The target was a PepSY domain-containing protein from the Bacillus cereus group: MELSKKQLLSRLNKKVNKLFSKKEQEVIQWTDDKEDKVSYSWNFQFEGLNHFLAINKRTGSITHGSYGASK

The starting binder was a nanobody, numbered sequentially along its chain: EVQVVESGGGLVQPGGSLRLSCAASGFSPSDVISTMGWYRQAPGNQHERVAIILMFDLASYPDSVKGRFTISRDNAKNTGYLQMNSLKSEDTAVYYCATKLFSDSDETYDYWGQGTQVTVSS

A model of the two together, with the target as the first chain:
Amino acid sequence: MELSKKQLLSRLNKKVNKLFSKKEQEVIQWTDDKEDKVSYSWNFQFEGLNHFLAINKRTGSITHGSYGASK
Amino acid sequence: EVQVVESGGGLVQPGGSLRLSCAASGFSPSDVISTMGWYRQAPGNQHERVAIILMFDLASYPDSVKGRFTISRDNAKNTGYLQMNSLKSEDTAVYYCATKLFSDSDETYDYWGQGTQVTVSS
């Protein structure tokens, strides 16, 4: 019983707005994405770091992390 | 076998507009297009990404084209687009479309087209 793409997008937008200001969002550099049976996820670069966001399709729970220097 | 073909390039005056198309074909039913990107290369330079679009239409642009270029796509047609406005002579380059796929086995692939020439000259 998965959430709809519209519901997932709404949650994703809320999380991105909480983590990043509008100006910060303008300089996010999206790099890659992945879909598996459980989640959608995205990789991006921001302020010299690699970042990821992942959203669980059933719960809508979002994980954000950062790691390693980006180039 | 997956094929990617760019079209829509040409000669345009500074300040003009062009719309590039990227048609992707040859996918199996299990393939999922996740990423489409537009890259450009001028003679003597390396590729520069000018736009990328991910699942849920998350998109980004480098400062050199931000506000002037817009990436979009129609997944039903497996086609991506790059709207280029307010073109400058510095935008002169061969433009390439690239597509990444996921398969049922979670393998990823990169596919590039042959390029389409964009020339901005008065």

The site centred on a target strand running from Gln29 to Glu35, with Tyr40, Trp42 and a helix nearby. It offered both aromatic surface and acidic side chains. All structures and binding outcomes here were inferred by computation, and none was observed experimentally. Each mutant was built on, and compared with, the best design so far, called the template.

## Mutant 1

Swapping serine 34 to arginine, serine 60 to proline and phenylalanine 102 to isoleucine scored far below the template. No reliable pose emerged. Possible losses included the hydrogen bonds from binder Ser34 to target Asp33 and from binder Ser60 to the target's Trp30 backbone.

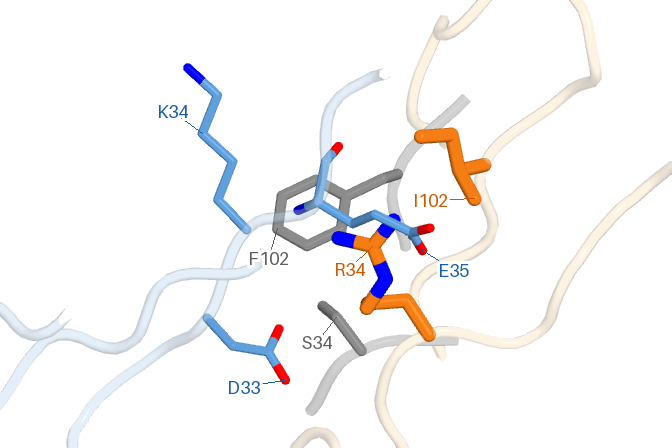
Serine 34 to arginine and phenylalanine 102 to isoleucine near target Asp33 and Lys34, with old side chains gray, new ones orange and target residues blue. In every panel, a dashed line is a polar contact in that particular model; the text counts only contacts that most of the models share.

## Mutant 2

Leucine 54 to histidine scored far below the template. The leucine had rested against target Trp30, Asp32, Asp33 and Trp42. Histidine gave no dependable pose, suggesting that a polar ring suited this partly aromatic patch poorly.

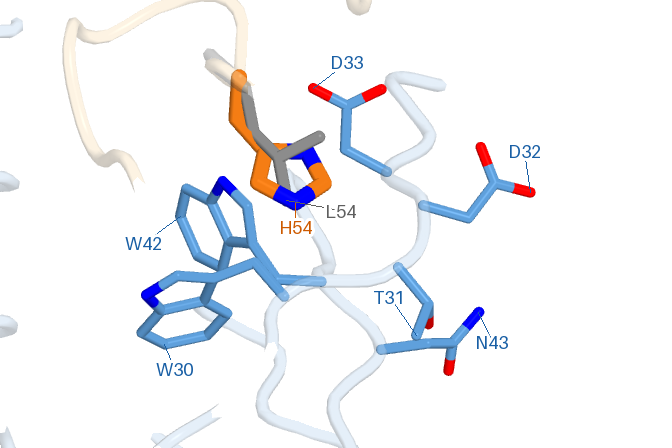
Leucine 54 to histidine, overlaid on the template's pose near target Trp30 and Trp42.

## Mutant 3

Together, serine 34 to arginine, isoleucine 52 to proline and phenylalanine 102 to methionine scored far below the template. The binder could not be placed with confidence. Its Ile52 had lain against target Trp30 and Thr31, and proline may have distorted the binder's strand, although no swap was isolated.

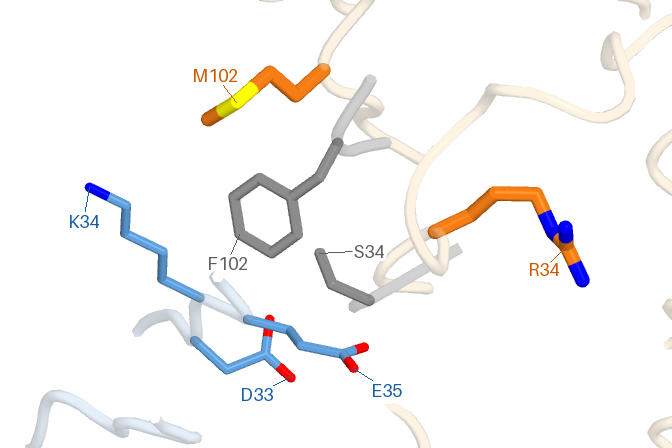
Phenylalanine 102 to methionine and serine 34 to arginine, overlaid on the template's pose near target Asp33 and Lys34.

## Mutant 4

Aspartate 104 to glycine, aspartate 106 to glycine and threonine 108 to serine scored above the template and were carried forward. Of these CDR3 residues, only Asp106 had grazed the target, at Lys34, and no replacement made a lasting contact. Removing negative charge near an acidic strand, or loosening the loop, may have helped.

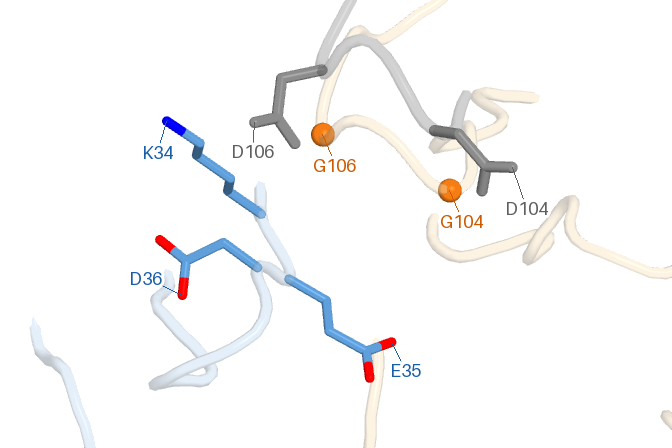
Aspartates 104 and 106 to glycine near target Lys34, Glu35 and Asp36.

## Mutant 5

With phenylalanine 102 swapped to tryptophan, the design scored far below the template. The phenylalanine had leaned on target Lys34. No trustworthy pose remained, perhaps because the larger ring did not fit.

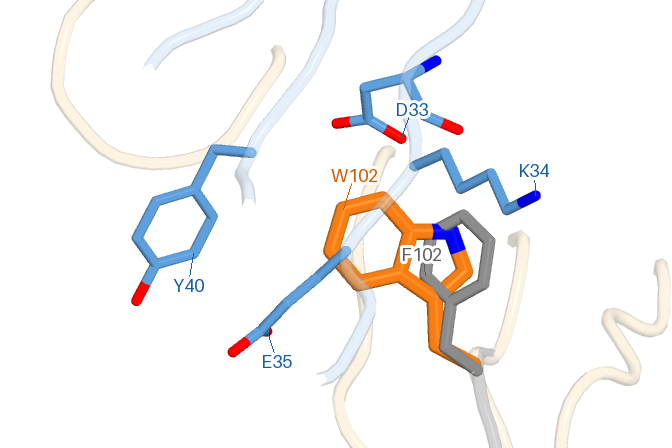
Phenylalanine 102 to tryptophan, overlaid on the template's pose near target Lys34 and Tyr40.

## Mutant 6

Threonine 35 to serine scored above the template and was kept. Threonine had hydrogen-bonded to target Asp33, whereas serine, a methyl group smaller, only brushed it. The contacts did not explain the gain.

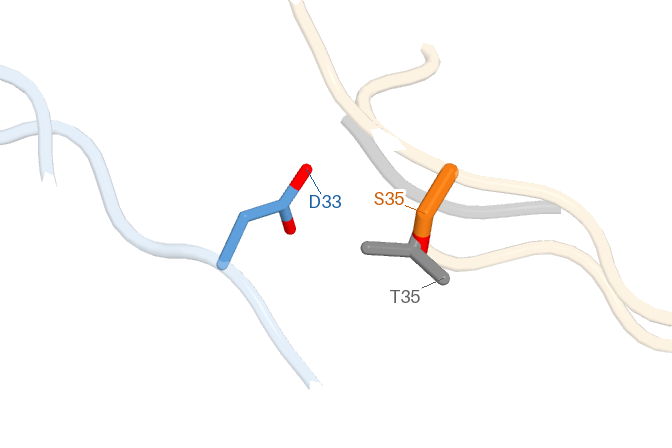
Threonine 35 to serine beside target Asp33.

## Mutant 7

The combination of serine 35 to arginine, leucine 54 to serine and serine 60 to glycine scored far below the template. In a shifted pose, the arginine formed salt bridges with target Asp32 and Asp33. However, binder Ser54 touched only target Trp30, and binder Gly60 lost the hydrogen bond to that residue's backbone. These losses may have outweighed the new charge pairs.

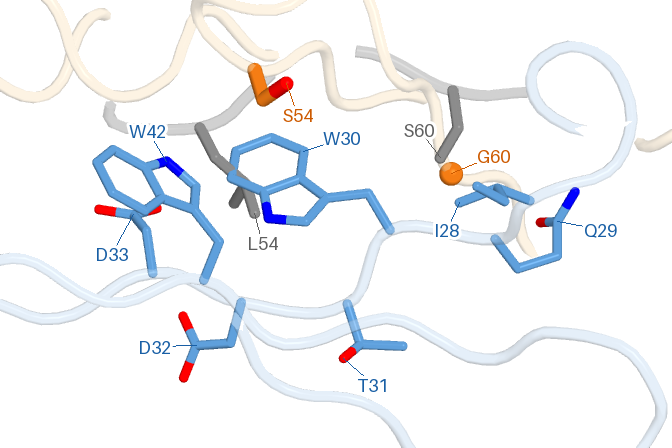
Leucine 54 to serine and serine 60 to glycine near target Gln29, Trp30 and Trp42.

## Mutant 8

Serine 34 to asparagine, serine 35 to arginine and leucine 54 to tyrosine scored far below the template. No convincing pose was found. All three swaps enlarged side chains around target Asp33, so crowding was a plausible cause.

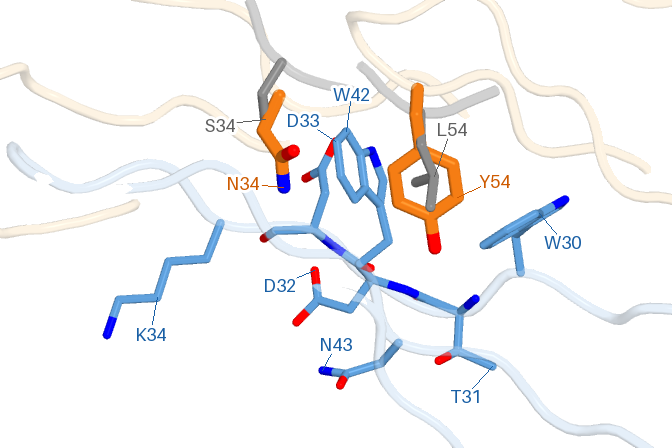
Leucine 54 to tyrosine and serine 34 to asparagine, overlaid on the template's pose near target Trp30, Asp33 and Trp42.

## Mutant 9

A mutant carrying methionine 36 to isoleucine, methionine 55 to tyrosine and serine 103 to threonine scored above the template and replaced it. The pose shifted. Binder Met55 had lain against target Asp33, Lys34, Glu35 and Tyr40, whereas the tyrosine met Lys6 and Leu9 on the target helix, which binder Ser30 and Val32 now also reached. The backbone of binder Thr103 bonded to target Glu35, while binder Ile36 made no stable contact.

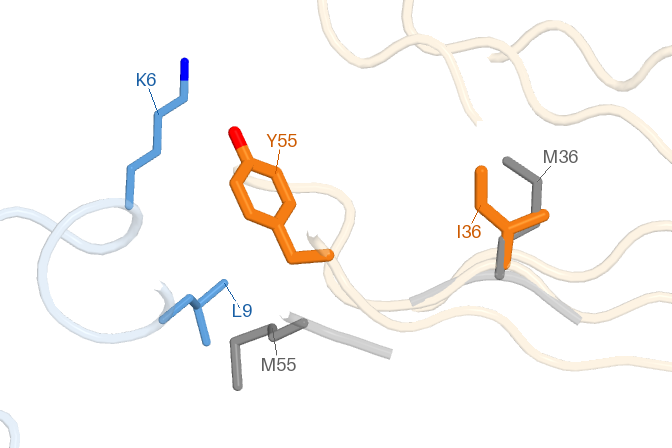
Methionine 55 to tyrosine and methionine 36 to isoleucine, with target Lys6 and Leu9 and the old binder overlaid on the new pose.

## Mutant 10

Returning tyrosine 55 to methionine scored far below the template. The methionine touched target Trp42 instead of Lys6 and Leu9, and binder Ser30 lost its bond to target Lys5. This isolated the tyrosine's value in the new template, where its ring probably steadied the binder against the helix.

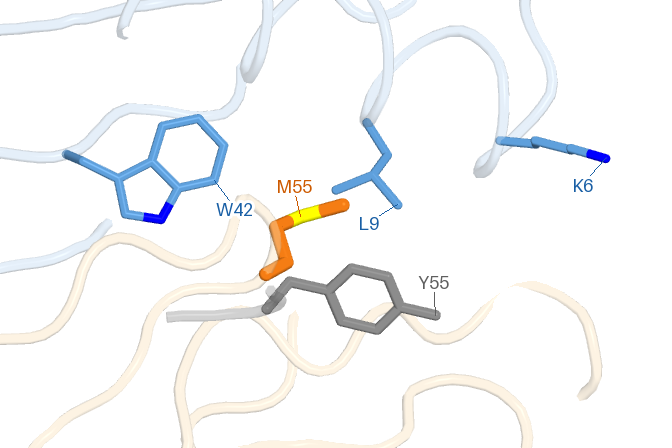
Tyrosine 55 to methionine among target Lys6, Leu9 and Trp42.

## Mutant 11

Threonine 103 to aspartate scored about level with the template, which was retained. The bond to target Glu35 came from the binder's backbone and survived, and the nearby like charge apparently cost little.

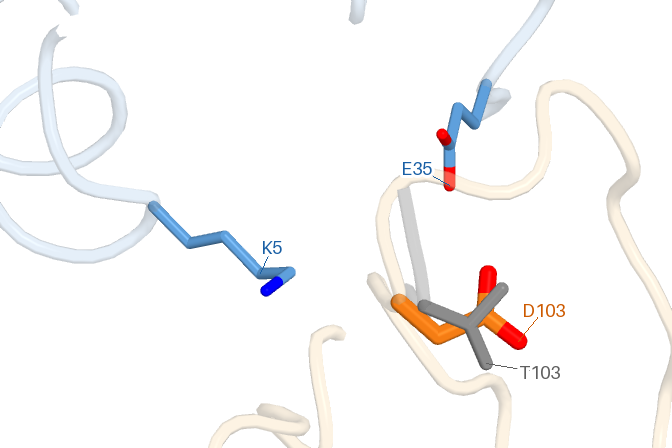
Threonine 103 to aspartate near target Lys5 and Glu35.

## Mutant 12

With leucine 54 to isoleucine, leucine 58 to isoleucine and alanine 59 to serine, the design scored below the template. Binder Ile54 still met target Trp30 and Trp42, but binder Ile58 exchanged target Trp42 for Asn13, and the serine made only glancing contacts. Binder Phe56 also left target Leu9 and Ser10. Branching nearer the backbone may have disturbed the fit of CDR2.

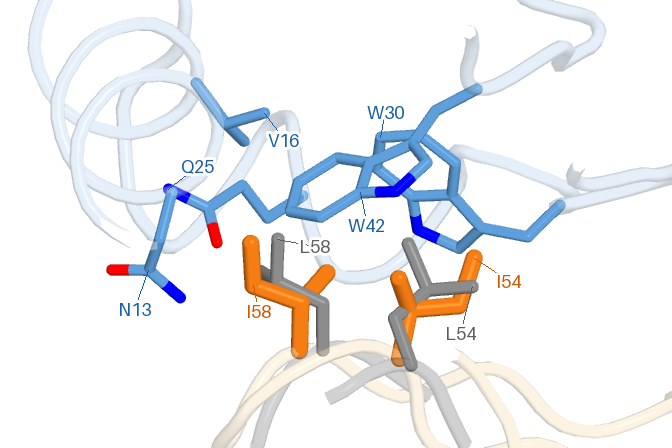
Leucines 54 and 58 to isoleucine near target Val16, Trp30 and Trp42.

## Mutant 13

On its own, serine 34 to asparagine scored far below the template. Asparagine kept the hydrogen bond to target Asp33 and reached target Trp42. Yet binder Ser35 lost its backbone bond to that aspartate, and binder Leu58 left that tryptophan, suggesting that the larger side chain displaced other contacts.

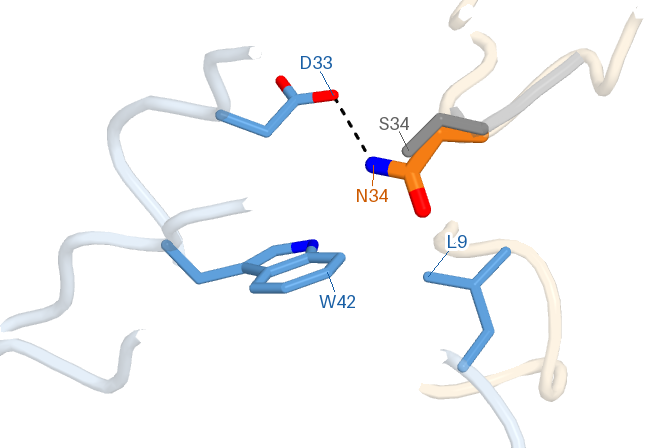
Serine 34 to asparagine near target Leu9, Asp33 and Trp42.

## Mutant 14

Serine 105 to asparagine scored far below the template. Its backbone bond to target Glu35 persisted, so local contacts offered no explanation. Distant contacts rearranged, with binder Ser30 and Arg49 losing bonds to target Lys5 and Thr31, respectively, while other bonds formed.

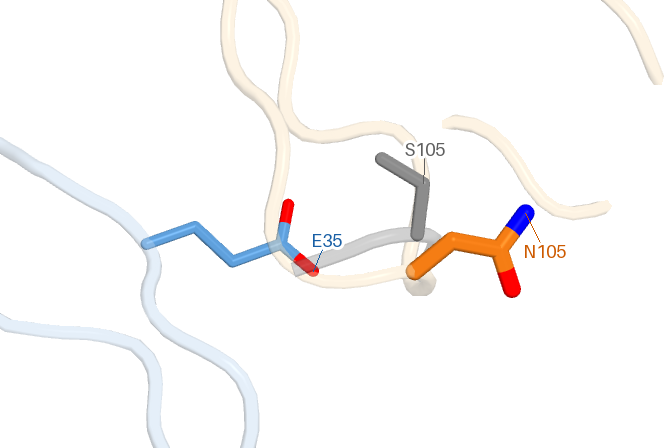
Serine 105 to asparagine beside target Glu35.

## Mutant 15

Swapping phenylalanine 56 to asparagine, leucine 58 to methionine and lysine 100 to asparagine scored far below the template. Binder Phe56 had covered target Leu9, Ser10 and Asn13, whereas its replacement engaged only the last. The methionine missed target Val16, and binder Asn100 added a hydrogen bond to target Asp33 but gave up the salt bridge to target Asp32. Lost nonpolar contact and lost charge pairing could both have contributed.

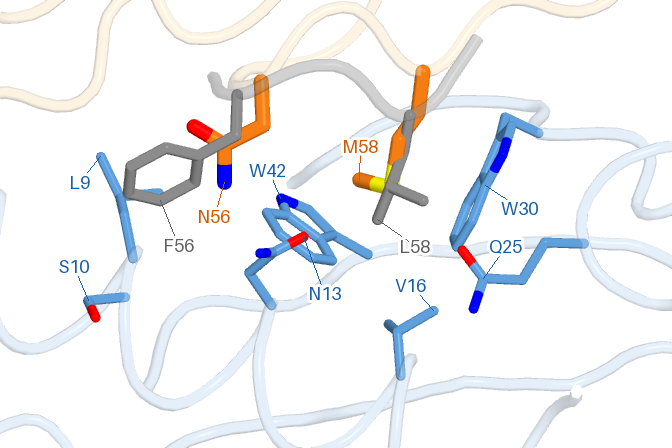
Leucine 58 to methionine and phenylalanine 56 to asparagine near target Leu9, Asn13, Val16 and Trp30.

## Mutant 16

Serine 105 to lysine scored roughly even with the template and was not adopted. The backbone bond to target Glu35 remained, and the added charge found no salt bridge. Size alone therefore seemed unlikely to explain the asparagine result.

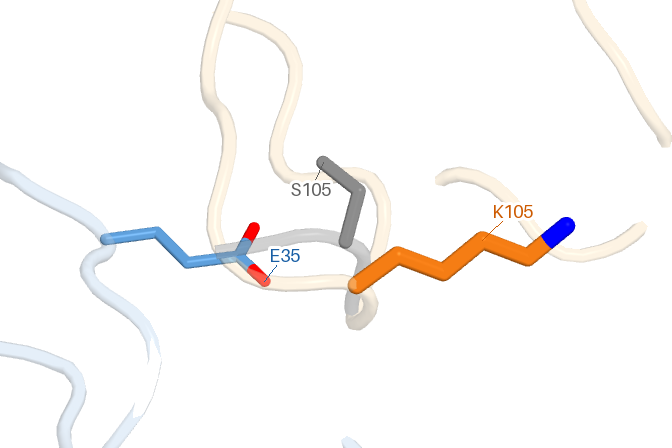
Serine 105 to lysine beside target Glu35.

## The final design and the target's preferences

Mutant 9, which included the swaps of mutants 4 and 6, was the best design and scored far above the start, with a confidently predicted interface: EVQVVESGGGLVQPGGSLRLSCAASGFSPSDVISSIGWYRQAPGNQHERVAIILYFDLASYPDSVKGRFTISRDNAKNTGYLQMNSLKSEDTAVYYCATKLFTGSGESYDYWGQGTQVTVSS

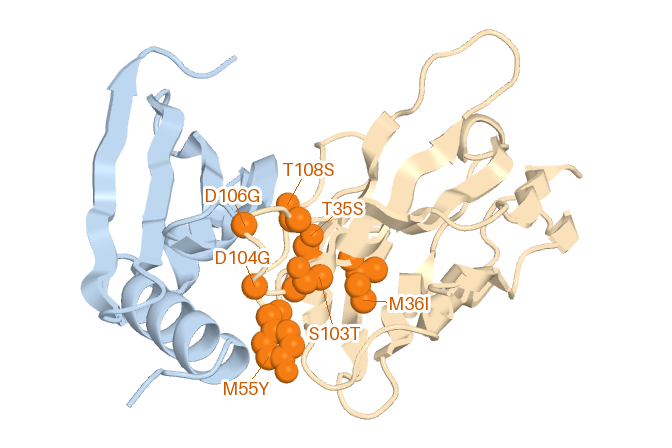
The final complex, with the target pale blue, the binder pale orange and side chains that differ from the start as orange spheres.

The predictions favored a binder spanning both the target's helix and its acidic strand. On the helix, they favored aromatic rings at binder positions 55 and 56, with the clearest evidence for Tyr55. Over target Trp30 and Trp42, they favored leucines at binder positions 54 and 58, supported by Ile52, while binder Arg49 and Ser60 bonded to the strand's backbone.

Around target Asp32 and Asp33, the preferred binder had small serines at 34 and 35, a positive Lys100 and Phe102 lying against the strand. Target Glu35 was held by the backbone of binder residues 103 to 106, a stretch in which glycines had replaced two aspartates.

The predictions argued against binder swaps to histidine at 54, tryptophan at 102 and asparagine at 34 or 105. Prolines at 52 and 60 were also suspect, though tried only in combinations. New salt bridges or hydrogen bonds did not rescue mutants that replaced the binder's nonpolar Leu54 or Phe56 with smaller polar residues.